Changing a minibinder against cyanobacterial Dps

The target is Dps, the DNA starvation/stationary phase protection protein of Cyanobacteriota: MSRDSQYFYSTRIDIPEMLRTQLIELLNQTLASTLDLKTQVKQAHWNVKGKDFYQLHELFDEIAAEVEEFIDLVAERITALGGYALGTARIAAQQSELPEYPFDLVEGMDHVTALADRFAIYAKSLRDGIQKTNELNEMNTNDLYIEISRTIDKRLWFLEAHLQTATNTSGAATANTQSHAVKAGAKEAKALR

The starting minibinder has 63 residues: MSFESWEEFDEEYDKFTEDFAEKQRNDKEFGLKIMKASFDEFEEIMEDFMEENGYGKLARWFR

The predicted pose of the binder on its target:
């Protein structure tokens, strides 16, 4: 399916068709990345080993459940706008903005690092969605992006806090990297006031 | 009370992340508390830290 797809259901929503087309395209891009993110969190959940296994196994499963809820929120906004939600695995694989998950990770903190990197990319895409929907002056979709963005930022903090605690026993400088990634995402989400 | 600008937000956010990281580096009991926390517990830890260390605007933004 093309990213500029014209799939529409009849709807009584009072948003013009050209605006709905742009919103649906944006939301379907987000949906693809959200689906991919969920699968990569489950990949980490299934494959984590080592010292912190129980905490990380549970953490990743809880994150996956939250991302699953975001899949539904995004898909349902698409259909509320009269669009088709494009949420098959093949579409997600083609359209996701996330890099492929590394397949040789065993250490729990390597999984946390890989997920933090992906959450940073996803958080940035949500900031771009906030900016785009603000420019389009469509504030219901804008509010959806903000809601997801705030939760994703908190989960990125939790992932990065685990990395910071682990490095206290080894003295690594991981904290600077964490701070930079989150800060970059926050700055790119600037909106008109 | 909200932020007057994105510059104000960025400055407060930078200070918060530095203070939080410093506490993690210097307080092993705090680090263990984080490693054992559920999502709800971690959100409470972060909110409490923000409120106790002068980051009330950030706490409200993320609430």
């Amino acid at each position: 399916m093309s990213r500029d797809s014209q799939y529409f259901y009849s709807t009584r929503i009072d948003i013009p068709e050209m605006l709905r087309t742009q919103l649906i395209e944006l939301l379907n891009q987000t949906l693809a990345s959200t689906l991919d993110l969920k699968t990569q969190v489950k990949q980490a959940h299934w494959n984590v080993k080592g010292k912190d296994f129980y905490q990380l196994h549970e953490l990743f499963d809880e994150i996956a459940a939250e991302v699953e809820e975001f899949i539904d929120l995004v898909a349902e906004r698409i259909t509320a706008l009269g669009g088709y939600a494009l949420g098959t695995a093949r579409i997600a694989a083609q359209q996701s903005e996330l890099p492929e998950y590394p397949f040789d990770l065993v250490e729990g903190m390597d999984h946390v690092t890989a997920l933090a990197d992906r959450f940073a990319i996803y958080a940035k895409s949500l900031r771009d969605g906030i900016q785009k929907t603000n420019e389009l002056n469509e504030m219901n979709t804008n509010d959806l992006y903000i809601e997801i963005s705030r939760t994703i930022d908190k989960r990125l903090w939790f992932l990065e806090a685990h990395l910071q605690t682990a490095t206290n026993t080894s003295g690594a400088a991981t904290a600077n990297t964490q701070s930079h990634a989150v800060k970059a995402g926050a700055k790119e989400a600037k909106a008109l006031r | 009370m909200s932020f007057e600008s994105w510059e104000e937000f960025d400055e407060e956010y930078d200070k918060f992340t530095e203070d939080f990281a410093e506490k993690q580096r210097n307080d092993k009991e705090f680090g263990l508390k984080i490693m054992k926390a559920s999502f709800d517990e971690f959100e409470e830890i972060m909110e409490d830290f923000m409120e106790e260390n002068g980051y009330g605007k950030l706490a409200r933004w993320f609430r």

The site centers on a helical stretch of the target, from Arg150 to Thr165, where aromatic Trp157 and Phe158 lie beside charged Asp153, Lys154 and Arg155. All structures and outcomes here are computed, and none has been checked by experiment. Each step changes the parent sequence, meaning the best design so far.

1. Glu43→Asp shortens a side chain in binder helix 3 that lies against target Lys154 and forms a salt bridge with it. Predicted affinity declines from that of the parent sequence. The variant cannot be placed reliably on the target. Since Asp keeps the charge, the missing methylene probably matters for reach or packing.

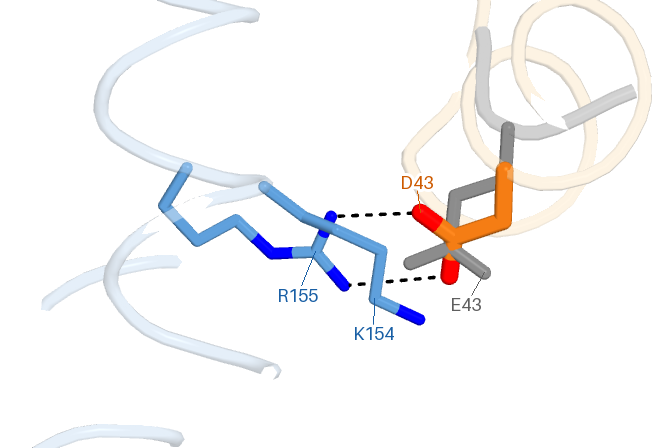
Glu43→Asp, with the old side chain in gray, the new one in orange, and target Lys154 and Arg155 in blue. In every panel, a dashed line is a polar contact in that particular model; the text counts only contacts that most of the models share.

2. Phe62→Leu removes a helix 4 ring that rests on target Arg150, Asp153 and Trp157. With this change, the binder is expected to bind less strongly. Its position becomes uncertain, perhaps because leucine covers less surface than the flat ring.

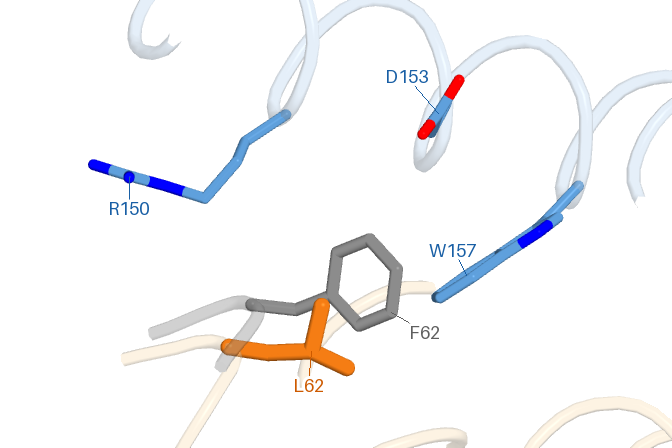
Phe62→Leu, overlaid on the parent's pose, with target Arg150, Asp153 and Trp157.

3. Phe62→Trp enlarges the same ring. This yields a looser predicted binder, again without a dependable placement. With both smaller and larger replacements disfavored, the spot seems to suit phenylalanine's shape, and Phe62 stays.

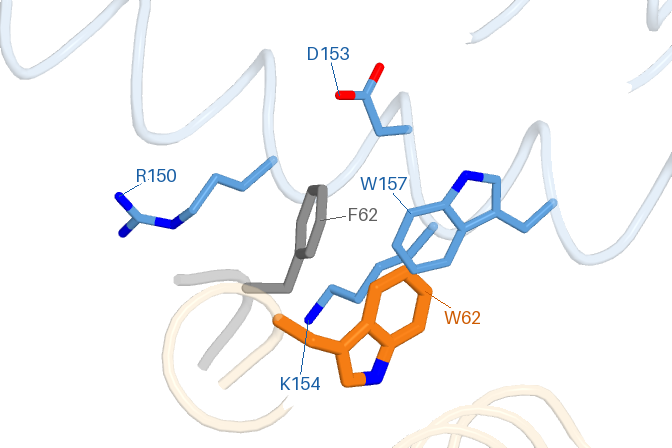
Phe62→Trp, overlaid on the parent's pose, with target Arg150, Asp153, Lys154 and Trp157.

4. Asp10→Leu replaces a helix 1 acid that only grazes target Lys187 and Lys190. The effect is to improve predicted binding, and the variant becomes the parent sequence. Leu10 leans on target Arg193, while binder Glu18 and Trp61 gain contact with target Lys183 and Ile146, respectively. Leucine's nonpolar surface and greater helix propensity may both help.

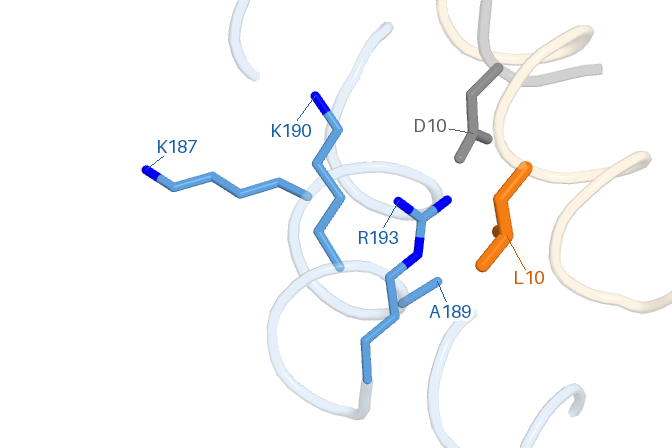
Asp10→Leu near target Lys187, Lys190 and Arg193.

5. Phe9→His alters a helix 1 residue with no lasting target contact. Predicted affinity falls sharply, so Phe9 stays. No reliable complex emerges, and contacts do not explain the loss; a smaller, more polar ring may weaken the binder's own core.

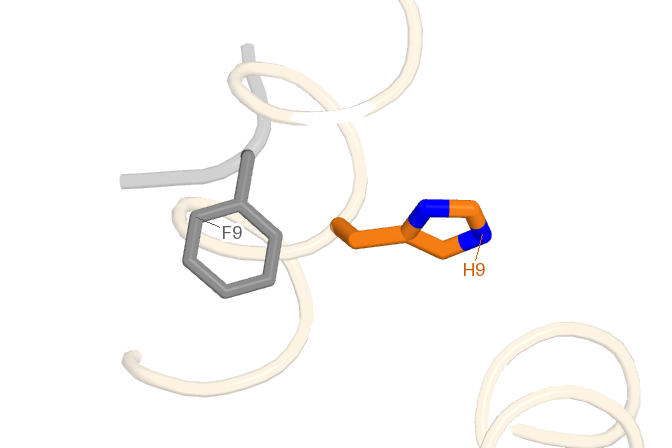
Phe9→His, with no target residue close enough to draw.

6. Ser2→Asp + Gln24→His + Phe30→Met + Trp61→Tyr come together. Gln24 in helix 1 touches target Ala161 and Gln164, and Trp61 in helix 4 touches target Ile146; loop residue Ser2 and helix 2's Phe30 have no regular partner. So changed, the binder is predicted to bind more strongly, and all four are carried forward.

The binder shifts. Tyr61 meets target Arg150, His24 and Met30 brush target Thr165, and Asp2 stays free. Binder Phe20 gains target Trp157, and binder Ala21 gains target Gln164. Binder Tyr13 trades its earlier contacts with target Asp153 and Trp157 for a hydrogen bond to the Asp153 backbone. No single change can be credited.

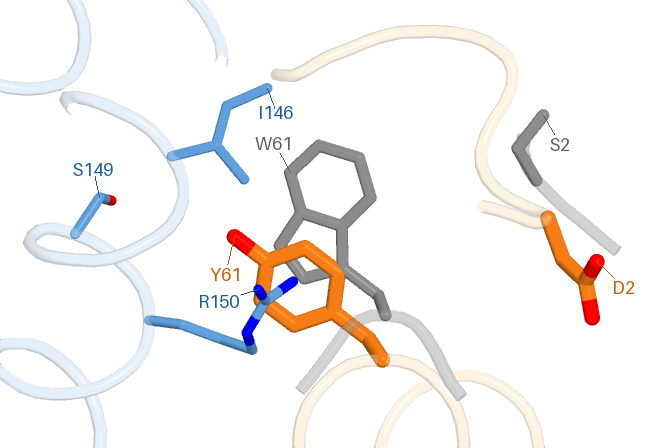
Trp61→Tyr + Ser2→Asp, with target Ile146, Ser149 and Arg150.

7. Ser38→Asp changes a binder loop residue that makes no persistent target contact. It yields a tighter modelled binder, the new parent sequence. Asp38 also lacks a partner, so contacts offer no explanation. It might stabilize the start of helix 3, as aspartate often does at a helix's amino end.

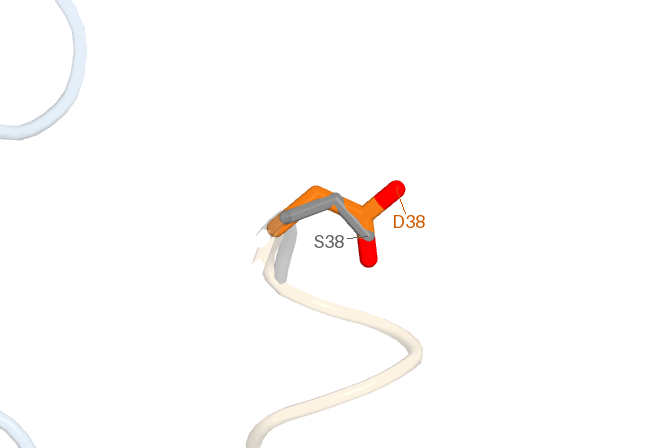
Ser38→Asp, with no target residue in drawing range.

8. Ile34→Leu reshapes a helix 2 side chain lying against target Ala161 and His162. This reduces predicted binding and is dropped. Leu34 keeps Ala161 but exchanges His162 for target Thr165, suggesting that isoleucine's branching fits better.

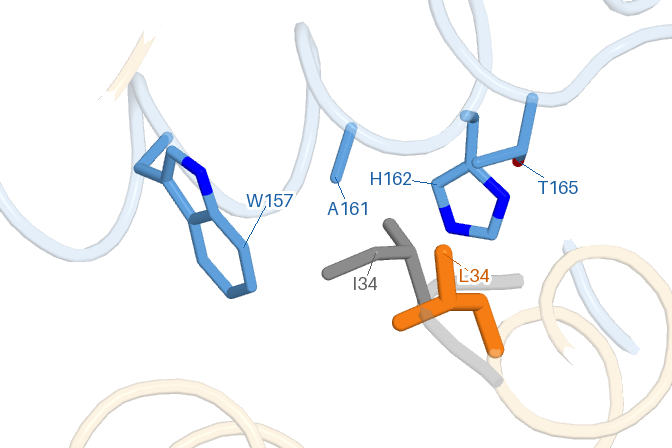
Ile34→Leu among target Trp157, Ala161, His162 and Thr165.

9. Lys15→Glu reverses a helix 1 charge that has no consistent target partner. Predicted affinity is about level with the parent sequence, which stands. Despite some rearranged contacts elsewhere, Glu15 also stays off the target, probably explaining the indifference.

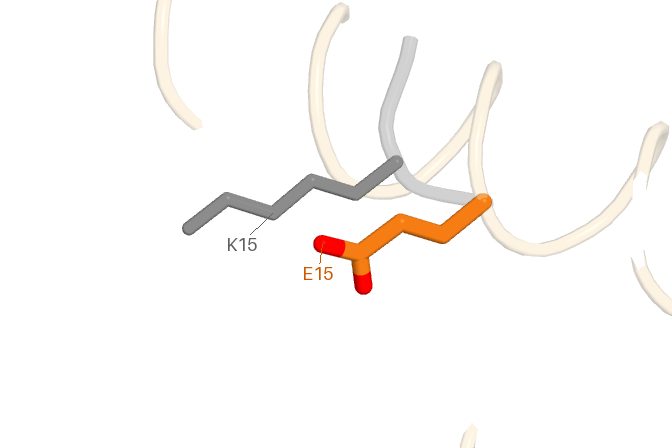
Lys15→Glu, with no target residue near enough to show.

10. Glu43→Asn removes an acid that now forms salt bridges with target Lys154 and Arg155 and nestles against Lys154 and Phe158. With asparagine here, the binder is expected to bind far less strongly, so Glu43 stays. Placement is unreliable. Asn is short and polar like Asp but also uncharged, so it plausibly sacrifices both packing and attraction.

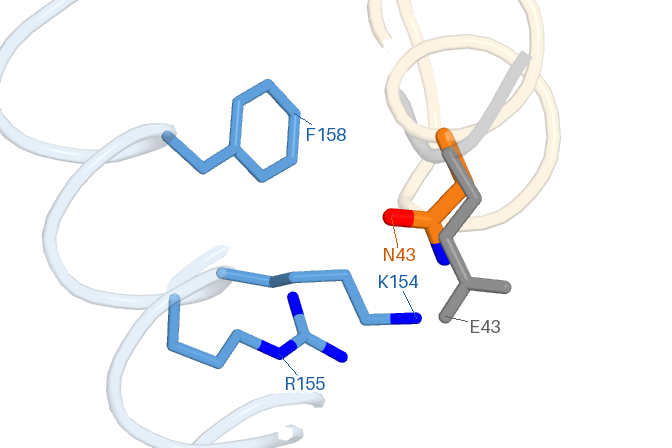
Glu43→Asn beside target Lys154, Arg155 and Phe158.

11. Met50→Leu changes a helix 3 residue that has lost its original contact with target Trp157. The result is a binder predicted to be roughly equivalent, and the parent sequence is kept. Leu50 does not engage the target either, and one nonpolar side chain seems to serve as well as the other.

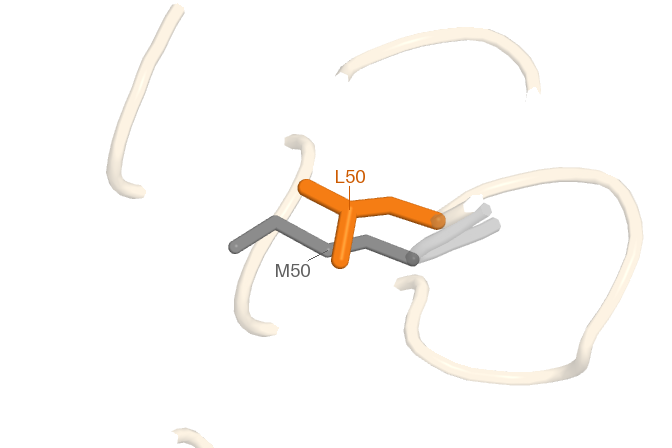
Met50→Leu, with no target residue close enough to draw.

12. Lys57→Tyr replaces a helix 4 residue without a stable target contact. It greatly reduces predicted binding and is discarded. Tyr57 finds no partner, yet the binder moves: its Trp6 leaves target Ile146, its Glu43 leaves target Phe158, and its Phe42 slides from target His162 to Trp157 and Ala161. The effect is presumably indirect, perhaps through the packing of the binder's helices.

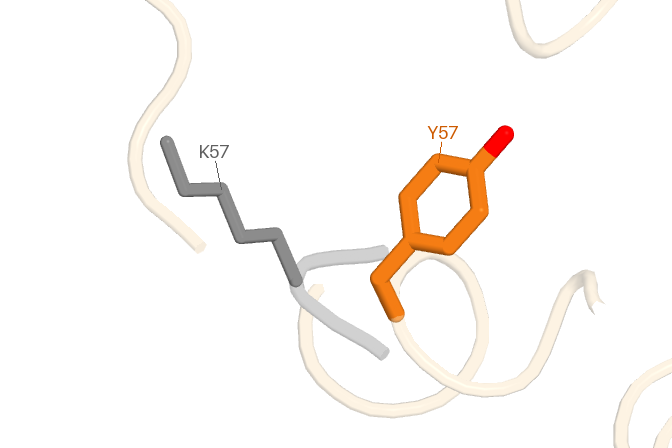
Lys57→Tyr, with no target residue in drawing range.

13. Phe20→Val + Ala21→Leu + Glu43→Thr + Tyr61→Phe alter binder residues touching, respectively, target Trp157, Gln164, the Lys154 patch and Arg150. Predicted affinity drops far below that of the parent sequence, which is retained. With no trustworthy complex, blame cannot be assigned, though Thr43 recalls the other short polar replacements there.

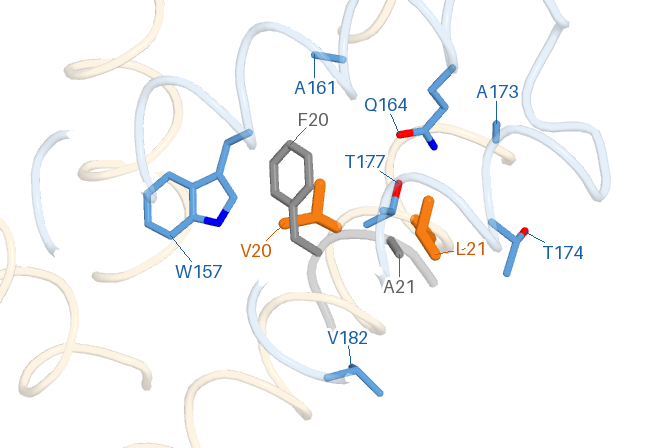
Ala21→Leu + Phe20→Val, with target residues including Trp157, Ala161 and Gln164.

14. Leu10→Pro + Phe20→Tyr + Phe39→Arg + Phe62→Trp span three binder helices. Leu10 now touches target Arg127, Phe20 target Trp157, and Phe62 target Arg150, Asp153 and Lys154. Phe39, in helix 3, sits among target Leu59, Glu62, Ile63, Arg155 and Phe158. Changed this way, the binder is expected to bind much more weakly, and the set is dropped. Its placement is unresolved. Proline may disrupt helix 1, arginine puts charge into a partly nonpolar pocket, and Trp62 is already disfavored alone, but their shares are unknown.

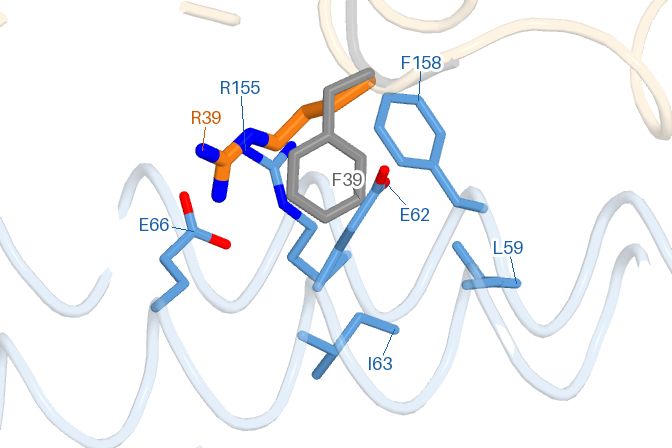
Phe39→Arg, overlaid on the parent's pose, with target Leu59, Glu62, Ile63, Glu66, Arg155 and Phe158.

15. Tyr61→Leu removes the helix 4 ring lying on target Arg150. This yields a far looser predicted binder, so Tyr61 stays. Leu61 holds no contact, the binder shifts, and its Glu43 and Phe62 lose target Phe158 and Asp153, respectively. An aromatic face probably suits arginine's flat, charged group better than leucine does.

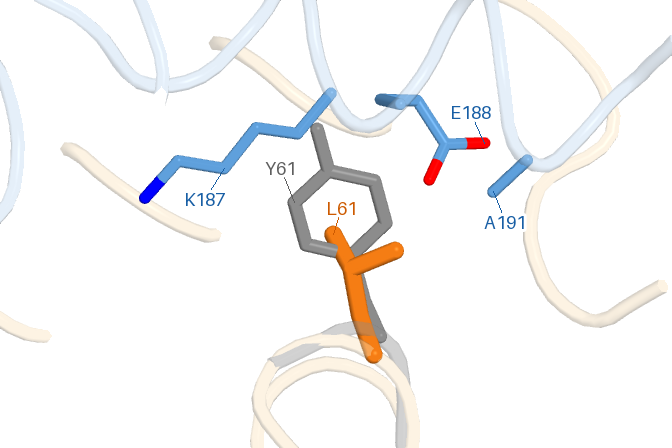
Tyr61→Leu, with the parent overlaid on the new pose, near target Lys187, Glu188 and Ala191.

16. Phe9→Tyr + Leu10→Phe + Phe42→Ile + Glu43→Leu change helices 1 and 3. Phe9 skims target Arg127 and Asp153, Leu10 touches Arg127, Phe42 lies on target Phe158 and His162, and Glu43 bridges target Lys154 and Arg155. Together they do essentially nothing to predicted binding, and the parent sequence stands.

Tyr9 hydrogen-bonds to Asp153, Phe10 keeps Arg127, Ile42 meets target Trp157 and Phe158, and Leu43 rests on Lys154. The salt bridges thus appear dispensable in this combination, perhaps because leucine preserves nonpolar packing or the other changes compensate.

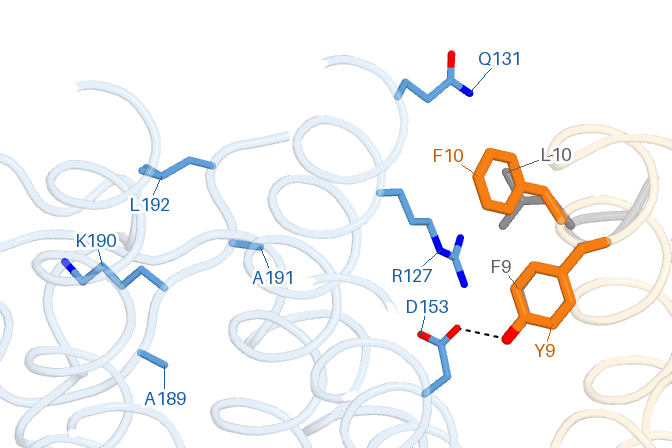
Leu10→Phe + Phe9→Tyr, with target residues including Arg127, Gln131 and Asp153.

The best design comes from step 7 and carries Ser2→Asp + Asp10→Leu + Gln24→His + Phe30→Met + Ser38→Asp + Trp61→Tyr. It is predicted to bind far better than the start, with a confidently modelled interface: MDFESWEEFLEEYDKFTEDFAEKHRNDKEMGLKIMKADFDEFEEIMEDFMEENGYGKLARYFR

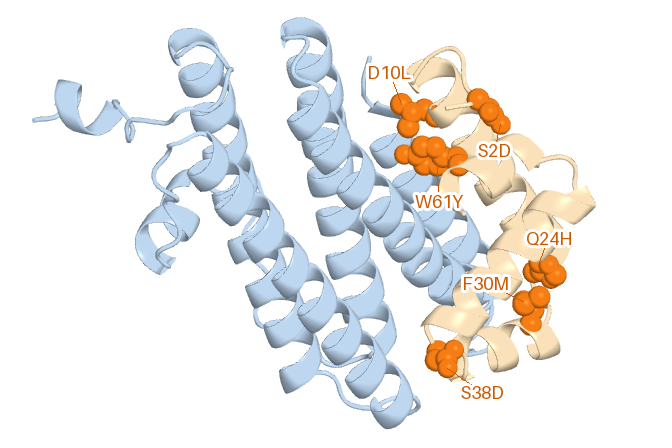
The final complex, with the target pale blue, the binder pale orange and side chains that differ from the start as orange spheres.

Against this target, the predictions favor a largely aromatic and nonpolar binding face. Binder Phe16, Phe20 and Met46 cover target Trp157, while binder Phe39 and Phe42 meet target Phe158. Binder Ile34 and Met35 touch target His162, and binder Trp6, Leu10 and Tyr13 reach target Ile146, Arg127 and Asp153, respectively.

Single changes support leucine over aspartate at binder position 10, isoleucine at 34, and Tyr61 and Phe62 against target Arg150. They also favor Glu43 beside target Lys154 and Arg155, although leucine is tolerated there in combination. The predictions disfavor short polar residues at 43, leucine at 34 or 61, and resizing Phe62. Positions with little or no contact need care too: Asp38 is favored, while His9 and Tyr57 are best avoided.